Substitutions in a minibinder against ribosomal protein uL29

The target is large ribosomal subunit protein uL29.

Target sequence: MKADEVRGLSADQLKDKLADLKKEQFNLRFQKATGQLEKSSRINEVRKDIARVKTIARQKAAEAKA

Starting minibinder: PSLEEAVARAMIAYFRAMAADDPRAEAPGSPQSLEIDRMLYEAVEQFGVERTQRMIDRLWARVEAAGGDLESAIRMLERLLQ

This is the structural model for those sequences.
């Protein structure tokens, strides 16, 4: 997911997206722990997406306060 | 421990690692990640993959209903352990 796409989301949409990503990350850990994980590249993608969403949500909160 | 308790403890460990906001705690080889992996493995060994997955889905839905933030998620899950 690109930074421009994330910046286009509202604060509520960012919150929802982050919740979806956390759910996916936990399920990937479950799949890894049980030997079921076939797509390890998604683990890295989800970590990057979580970090991007967090950063932009913080930026939007700071902009609204200013 | 019940299936619900086993999954709740693994989810609490996950949310606490996320709340720390520390890449070292979130890394795959960190003590926090290994603890989560161990909890999930033990639940699957005792209850099976399908039952454990369904409990994960159930508890995650309750976390979302509780507000979805990390503190609310941990509080709700800890109440289930009472």
């Amino acid at each position: 997911m690109k930074a421009d796409e994330v910046r286009g989301l509202s604060a509520d949409q960012l919150k929802d997206k982050l919740a979806d990503l956390k759910k996916e990350q936990f399920n990937l850990r479950f799949q890894k722990a049980t030997g079921q994980l076939e797509k390890s590249s998604r683990i890295n993608e989800v970590r990057k997406d979580i970090a991007r969403v967090k950063t932009i949500a913080r930026q939007k909160a700071a902009e609204a306060k200013a | 421990p019940s299936l619900e308790e086993a999954v709740a403890r693994a989810m609490i460990a996950y949310f606490r690692a996320m709340a720390a906001d520390d890449p070292r705690a979130e890394a795959p080889g960190s003590p926090q990640s290994l603890e989560i992996d161990r909890m999930l493995y033990e639940a699957v060994e005792q209850f099976g993959v399908e039952r454990t997955q369904r409990m994960i889905d159930r508890l995650w839905a309750r976390v979302e209903a509780a507000g979805g933030d990390l503190e609310s998620a941990i509080r709700m899950l800890e109440r289930l352990l009472q």

Nothing here was measured at the bench: the structures and the effects on binding are all computed predictions.

1. M11L with D21Q leaves predicted affinity about where it is in the starting design. In the binder's first helix, leucine rests against target F26 just as methionine does. In the following loop, the neutral glutamine gives up the salt bridge from binder D21 to target K54. Meanwhile binder E26 gains a hydrogen bond to target Q25 and a salt bridge to target R47, which may offset that loss. The starting design remains the current lead.

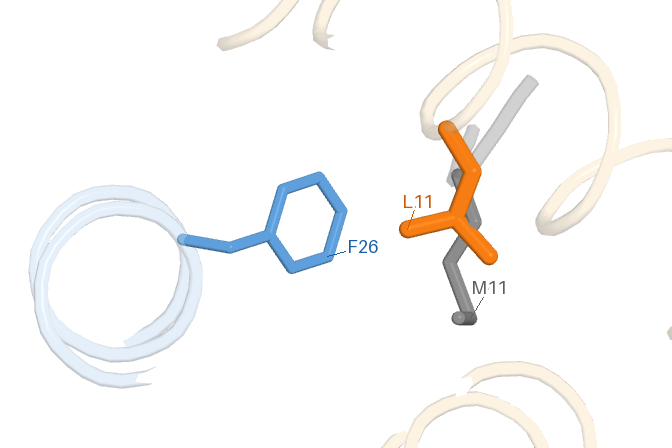
Binder substitution M11L beside target F26, with the old side chain in gray, the new one in orange and the target in blue. Dashes in these pictures mark polar contacts in a single prediction; the description keeps to bonds found in a majority of the models.

2. L40M makes no appreciable difference to predicted binding. From the binder's second helix, either side chain lies against target F26, R29 and F30. Both are nonpolar and similar in volume, so methionine probably just fills the same space. The substitution is not kept.

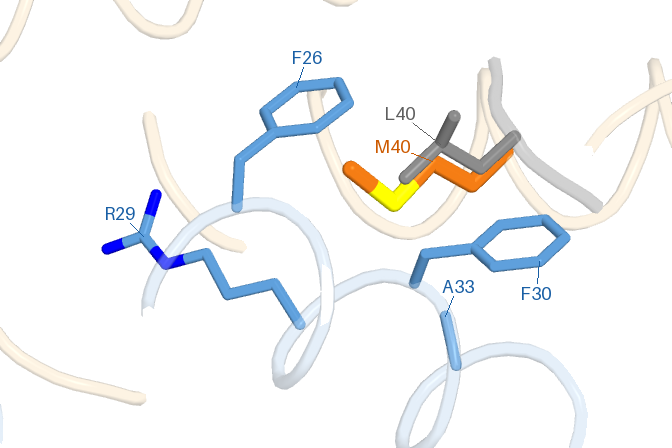
Binder L40M with target F26, R29, F30 and A33.

3. A17L with L70E is predicted to bind better. In the binder's first helix, A17 has no stable contact and leucine only grazes target R29. In the fourth helix, binder L70 leans on target K22, whereas glutamate forms a salt bridge with it. Giving that lysine an opposite charge is the likelier source of the gain, although the two substitutions are not tested separately. This mutant becomes the current lead.

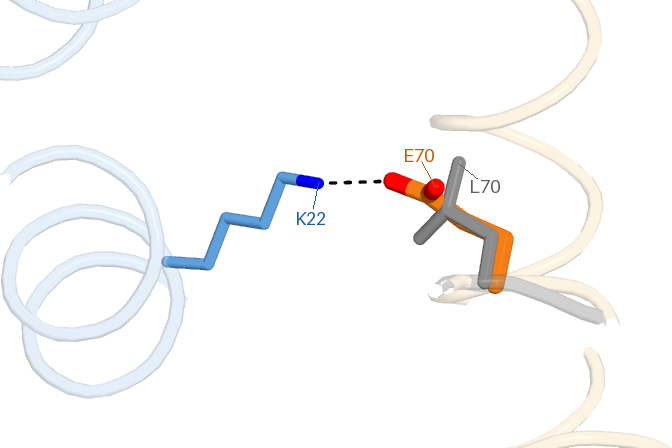
Binder L70E next to target K22.

4. A27G has essentially no effect on predicted affinity. This binder loop residue only brushes target R47, as alanine or as glycine, so the methyl group seems to contribute little. The current lead keeps alanine.

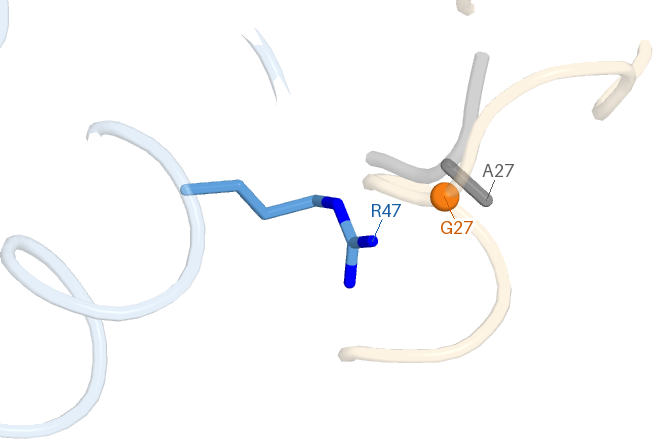
Binder A27G next to target R47.

5. E26S with A27W is predicted to bind about as well as the current lead. Binder E26 has a backbone hydrogen bond to target R29 and a salt bridge to target K54. Serine makes neither and settles against target R47, as does the new tryptophan. The contacts of binder M18 with target I50 and binder P28 with target R47 also disappear. The new packing may compensate for these losses, but with no net gain the pair is set aside.

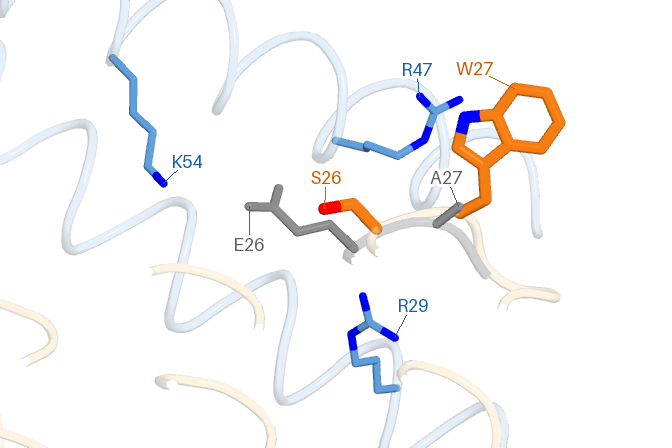
Binder E26S and A27W with target R29, R47 and K54.

6. W60F leaves predicted binding much the same. In the binder's third helix, tryptophan spans target K22, K23 and F26, and the smaller phenylalanine still reaches K23 and F26. Binder E64 also ends up near target D20, a like charge, with no evident overall cost. A smaller aromatic ring appears sufficient here, though the current lead retains tryptophan.

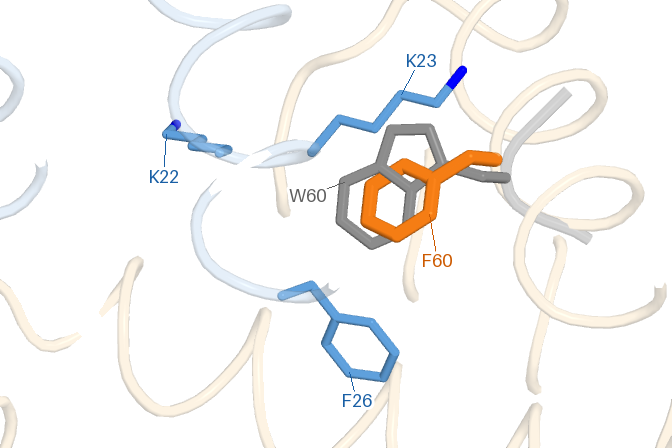
Binder W60F with target K22, K23 and F26.

7. M11F with E26Y is predicted to weaken binding. Binder position 11 stays against target F26. Tyrosine at binder position 26 lies along target R47, loses the backbone hydrogen bond to target R29 and trades the salt bridge with target K54 for a hydrogen bond. Binder D21 also loses its bridge to K54, and binder Q53 its hydrogen bond to target N27. Leaving that lysine without an acidic partner is a plausible cause, though the bulkier F11 may share the blame. Neither substitution is kept.

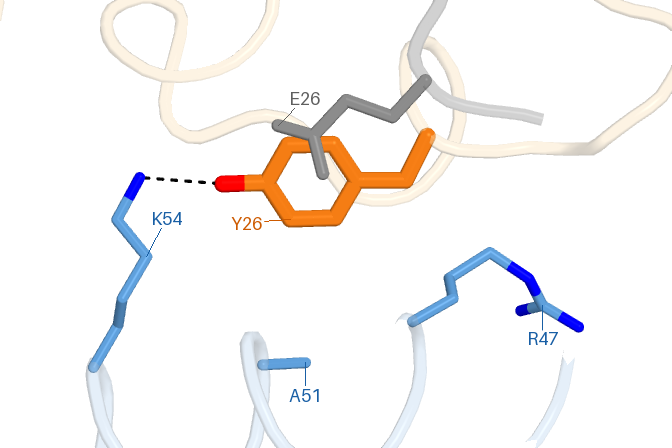
Binder E26Y with target R47, A51 and K54.

8. A27F with W60F produces no real shift in predicted affinity. Binder F27 makes fuller contact with target R47 than alanine does. Binder F60 again holds target K23 and F26 while letting go of K22, and binder E64 again approaches target D20. Since W60F is neutral alone, the added ring at position 27 seems to be worth little, a reminder that more contact need not help. The current lead stands.

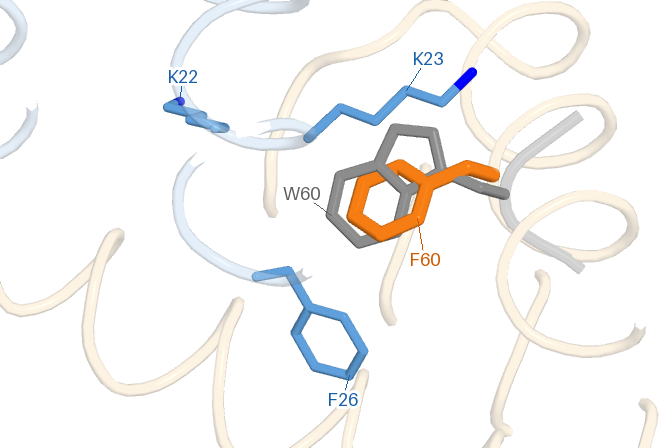
Binder W60F shown against target K22, K23 and F26.

9. With A10M and V49N, predicted affinity decreases. Methionine in the binder's first helix turns a marginal contact with target F26 into a fuller one, asparagine in the third helix stays against target F30, and binder D37 gains a salt bridge to target R29. These contacts do not explain the decline. One possibility is that a polar amide is poorly suited to lying on an aromatic ring, where valine pays no penalty for shedding water. Both substitutions are dropped.

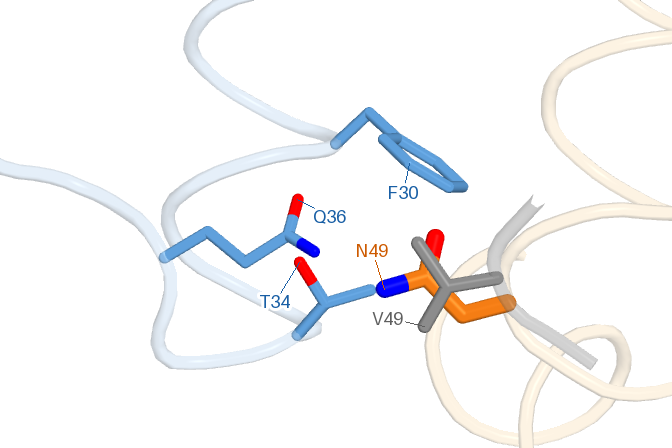
Binder V49N with target F30, T34 and Q36.

10. S33G with L40G is predicted to strengthen binding. Both sit in the binder's second helix. Serine hydrogen bonds to target R29, and glycine does so through its backbone. Removing the leucine gives up its packing against target F26, R29 and F30, leaving only light contact with F30 and T34. Binder D37 now forms a salt bridge with target R29 and rests on target A33, and binder V49 meets target Q36, while binder M18 loses target I50. Glycine usually destabilizes a helix, but here the reduced bulk may let the helix seat more favorably. Both are carried into the current lead, with their separate contributions unknown.

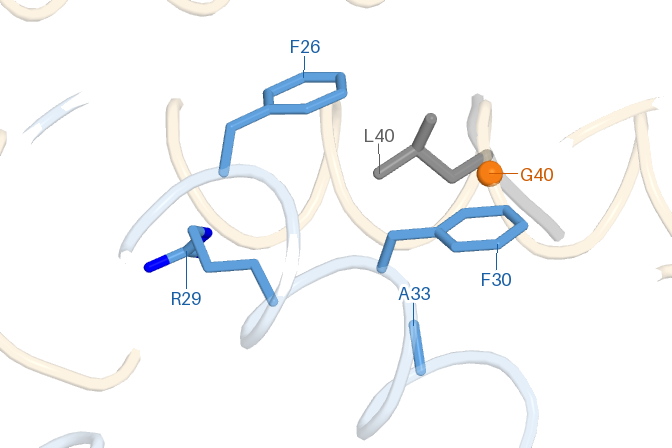
Binder L40G with target F26, R29, F30 and A33.

11. E70D is predicted to improve binding. The salt bridge from binder position 70 to target K22 persists with a side chain one methylene shorter. Elsewhere, binder M18 regains target I50 and adds a backbone hydrogen bond to target K54. The charge is unchanged, so the benefit presumably comes from geometry: aspartate has less flexibility to lose and may let the binder sit a little differently. This mutant is now the current lead.

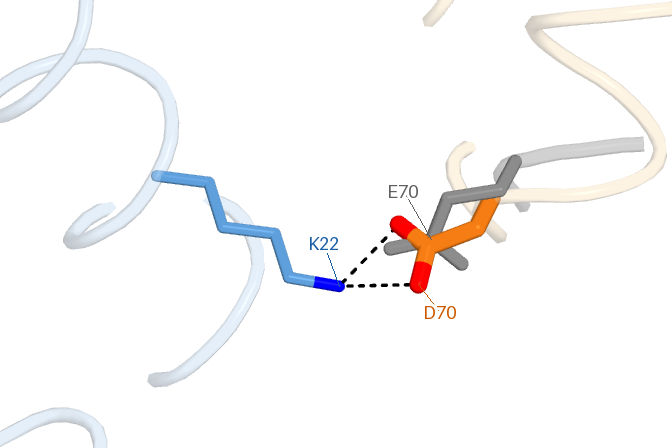
Binder E70D next to target K22.

12. V49N with D70W is predicted to bind far worse. Asparagine at binder position 49 replaces packing against target Q36 with a hydrogen bond. Tryptophan lies against target K22 but cannot pair with its charge. Binder M18 loses its contact with target K22 and its backbone bond to K54, and binder Q53 loses target N27, although binder A10 gains contact with target F26. The missing salt bridge fits the other results at position 70, but V49N also appears in mutant 9 and may add to the damage. The pair is discarded.

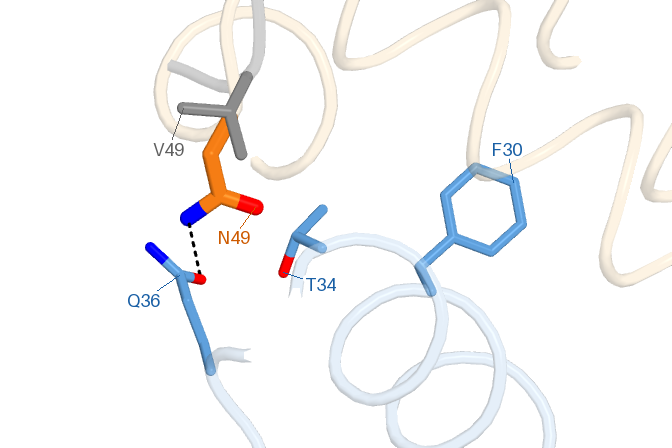
Binder V49N shown against target F30, T34 and Q36.

13. D21L is predicted to impair binding. Leucine in this binder loop still touches target K54, but the salt bridge is gone, which suggests that nonpolar contact is a poor replacement for the charge. Mutant 1 loses the same bridge at no net cost, perhaps because glutamine stays polar or because binder E26 finds new partners there. The current lead keeps aspartate.

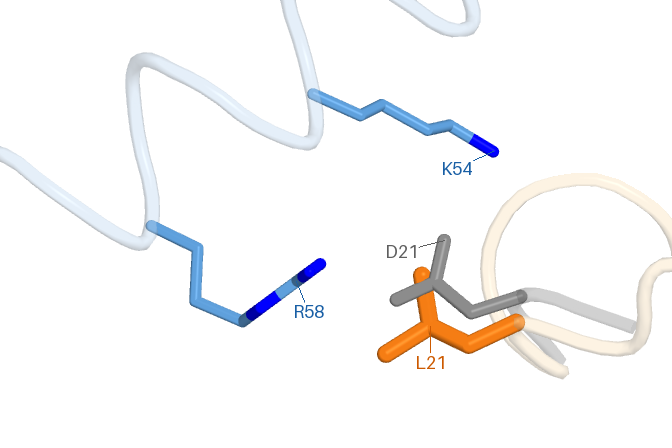
Binder D21L with target K54 and R58.

14. With I56R, predicted affinity decreases sharply. Isoleucine in the binder's third helix sits against the rings of target F26 and F30. Arginine keeps F26 and hydrogen bonds to target N27, but abandons F30. Binder Q53 loses both target N27 and F30, and binder D37 comes away from target A33. A long, charged side chain probably disrupts this hydrophobic patch by much more than a hydrogen bond can repay. Isoleucine stays.

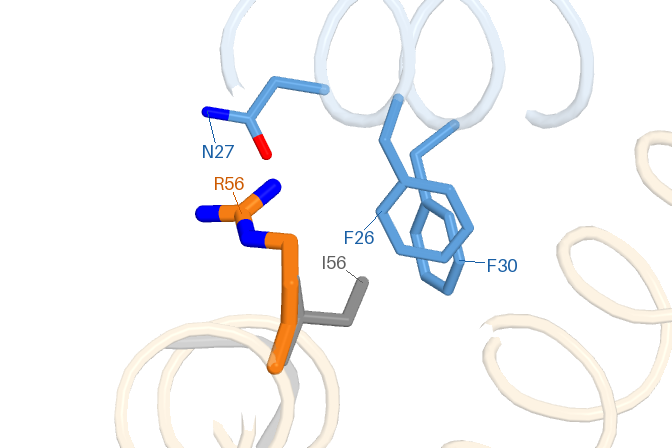
Binder I56R with target F26, N27 and F30.

15. Y14W with E26D is predicted to bind worse. In the binder's first helix, tryptophan preserves the tyrosine's hydrogen bond to the backbone of target K22 and its packing against K22, Q25 and F26. It also reaches target R29, but loses the hydrogen bond to Q25. In the loop, binder D26 lies against target R47 and no longer bridges to K54, possibly because it is too short. Either lost polar contact could matter, and neither substitution is kept.

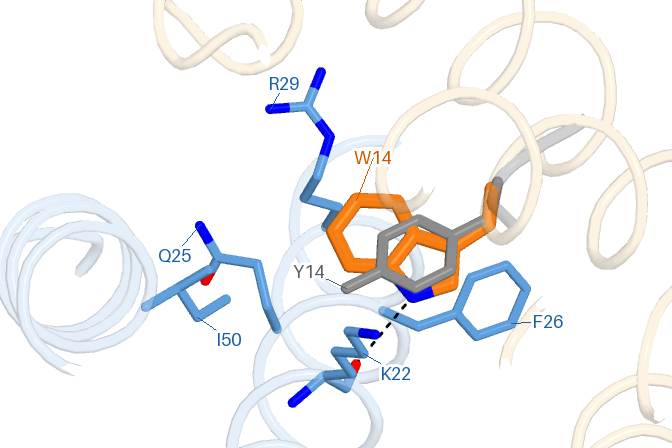
Binder Y14W with target K22, Q25, F26, R29 and I50.

16. Y14I with G40W is predicted to weaken binding greatly. Isoleucine touches only target F26 and R29, and its side chain cannot make the tyrosine's hydrogen bonds. Tryptophan puts bulk back into the binder's second helix, against target R29, F30 and A33. Nearby contacts rearrange: binder F15 meets target F26, binder M18 moves from target I50 to Q25, binder E26 swaps its bridge to target K54 for a backbone bond to R47, and binder P28 loses target R47. Losing the tyrosine and crowding the helix may both contribute. The current lead is unchanged.

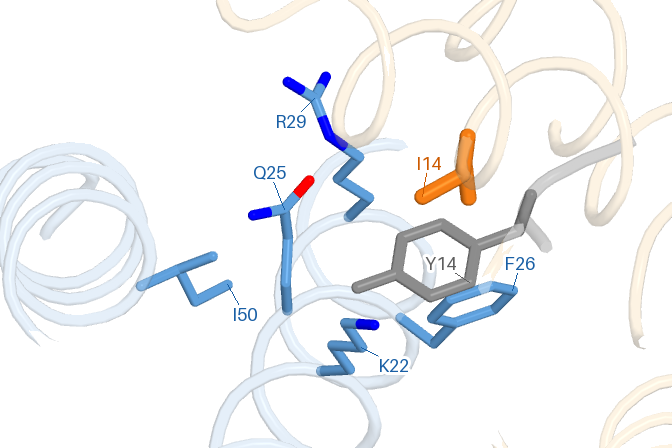
Binder Y14I with target K22, Q25, F26, R29 and I50.

17. Y41R with W60F is predicted to bind on a par with the current lead. Tyrosine in the binder's second helix only skims target A33 and T34, while arginine sits more firmly on A33. Binder F60 keeps target K23 and F26 but not K22, binder E64 nears the like-charged target D20, and binder A10 gains contact with target F26. Position 41 looks peripheral, and the pair is not adopted.

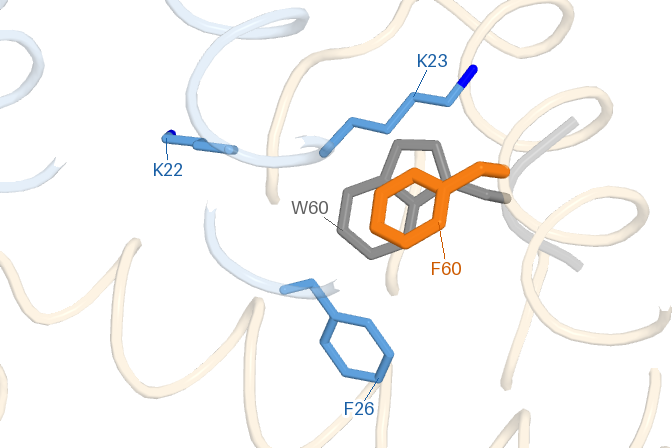
Binder W60F alongside target K22, K23 and F26.

18. E26Q with G33S is predicted to impair binding severely. Glutamine removes the loop's salt bridge from position 26 to target K54 and makes only glancing contact with target R47 and K54. Binder S33 retains the backbone hydrogen bond to target R29, while binder E64 loses its salt bridge to target K23. Lost charge pairing may be part of the cause, but mutant 5 tolerates replacing E26 in another setting, so restoring a side chain at position 33 may also count. Neither is kept.

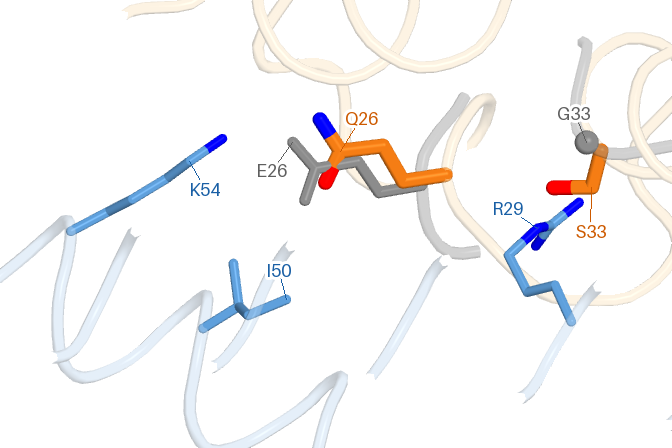
Binder E26Q and G33S with target R29, I50 and K54.

The best design overall is mutant 11, which carries A17L, S33G, L40G and L70D relative to the start and is predicted to bind far better than it.

Final sequence: PSLEEAVARAMIAYFRLMAADDPRAEAPGSPQGLEIDRMGYEAVEQFGVERTQRMIDRLWARVEAAGGDDESAIRMLERLLQ

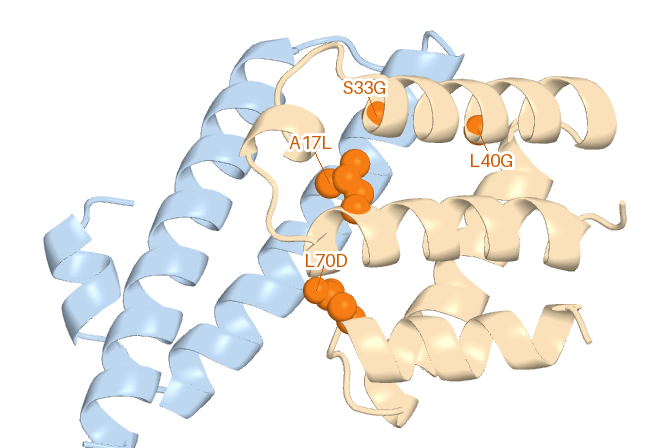
The whole final complex, with the target in pale blue, the binder in pale orange and the side chains that differ from the start as orange spheres.

The predictions favor a binder that covers target F26 and F30 with nonpolar side chains. Binder I56 touches both rings, supported by M11 and W60 on the F26 side and by V44, T52 and Q53 on the F30 side. Position 60 can be either tryptophan or phenylalanine. Hydrogen bonds border this patch, from binder Y14 to target Q25 and the K22 backbone, and from binder Q53 to target N27.

Around that center, the models favor acids facing the target's basic residues: binder D70 with target K22, D21 and E26 with target K54, D37 with target R29, and E64 with target K23. Length matters as well as charge, with aspartate preferred to glutamate at position 70. In the binder's second helix, glycines at 33 and 40 are favored as a pair, while changes at 27 and 41 offer little.

The clearest things to avoid, by these predictions, are arginine at binder position 56 and leucine in place of D21. With less certainty, because the evidence comes from paired substitutions, they also argue against replacing binder Y14, removing the acid at 26 or 70, putting asparagine at 49, and restoring bulk at 33 or 40.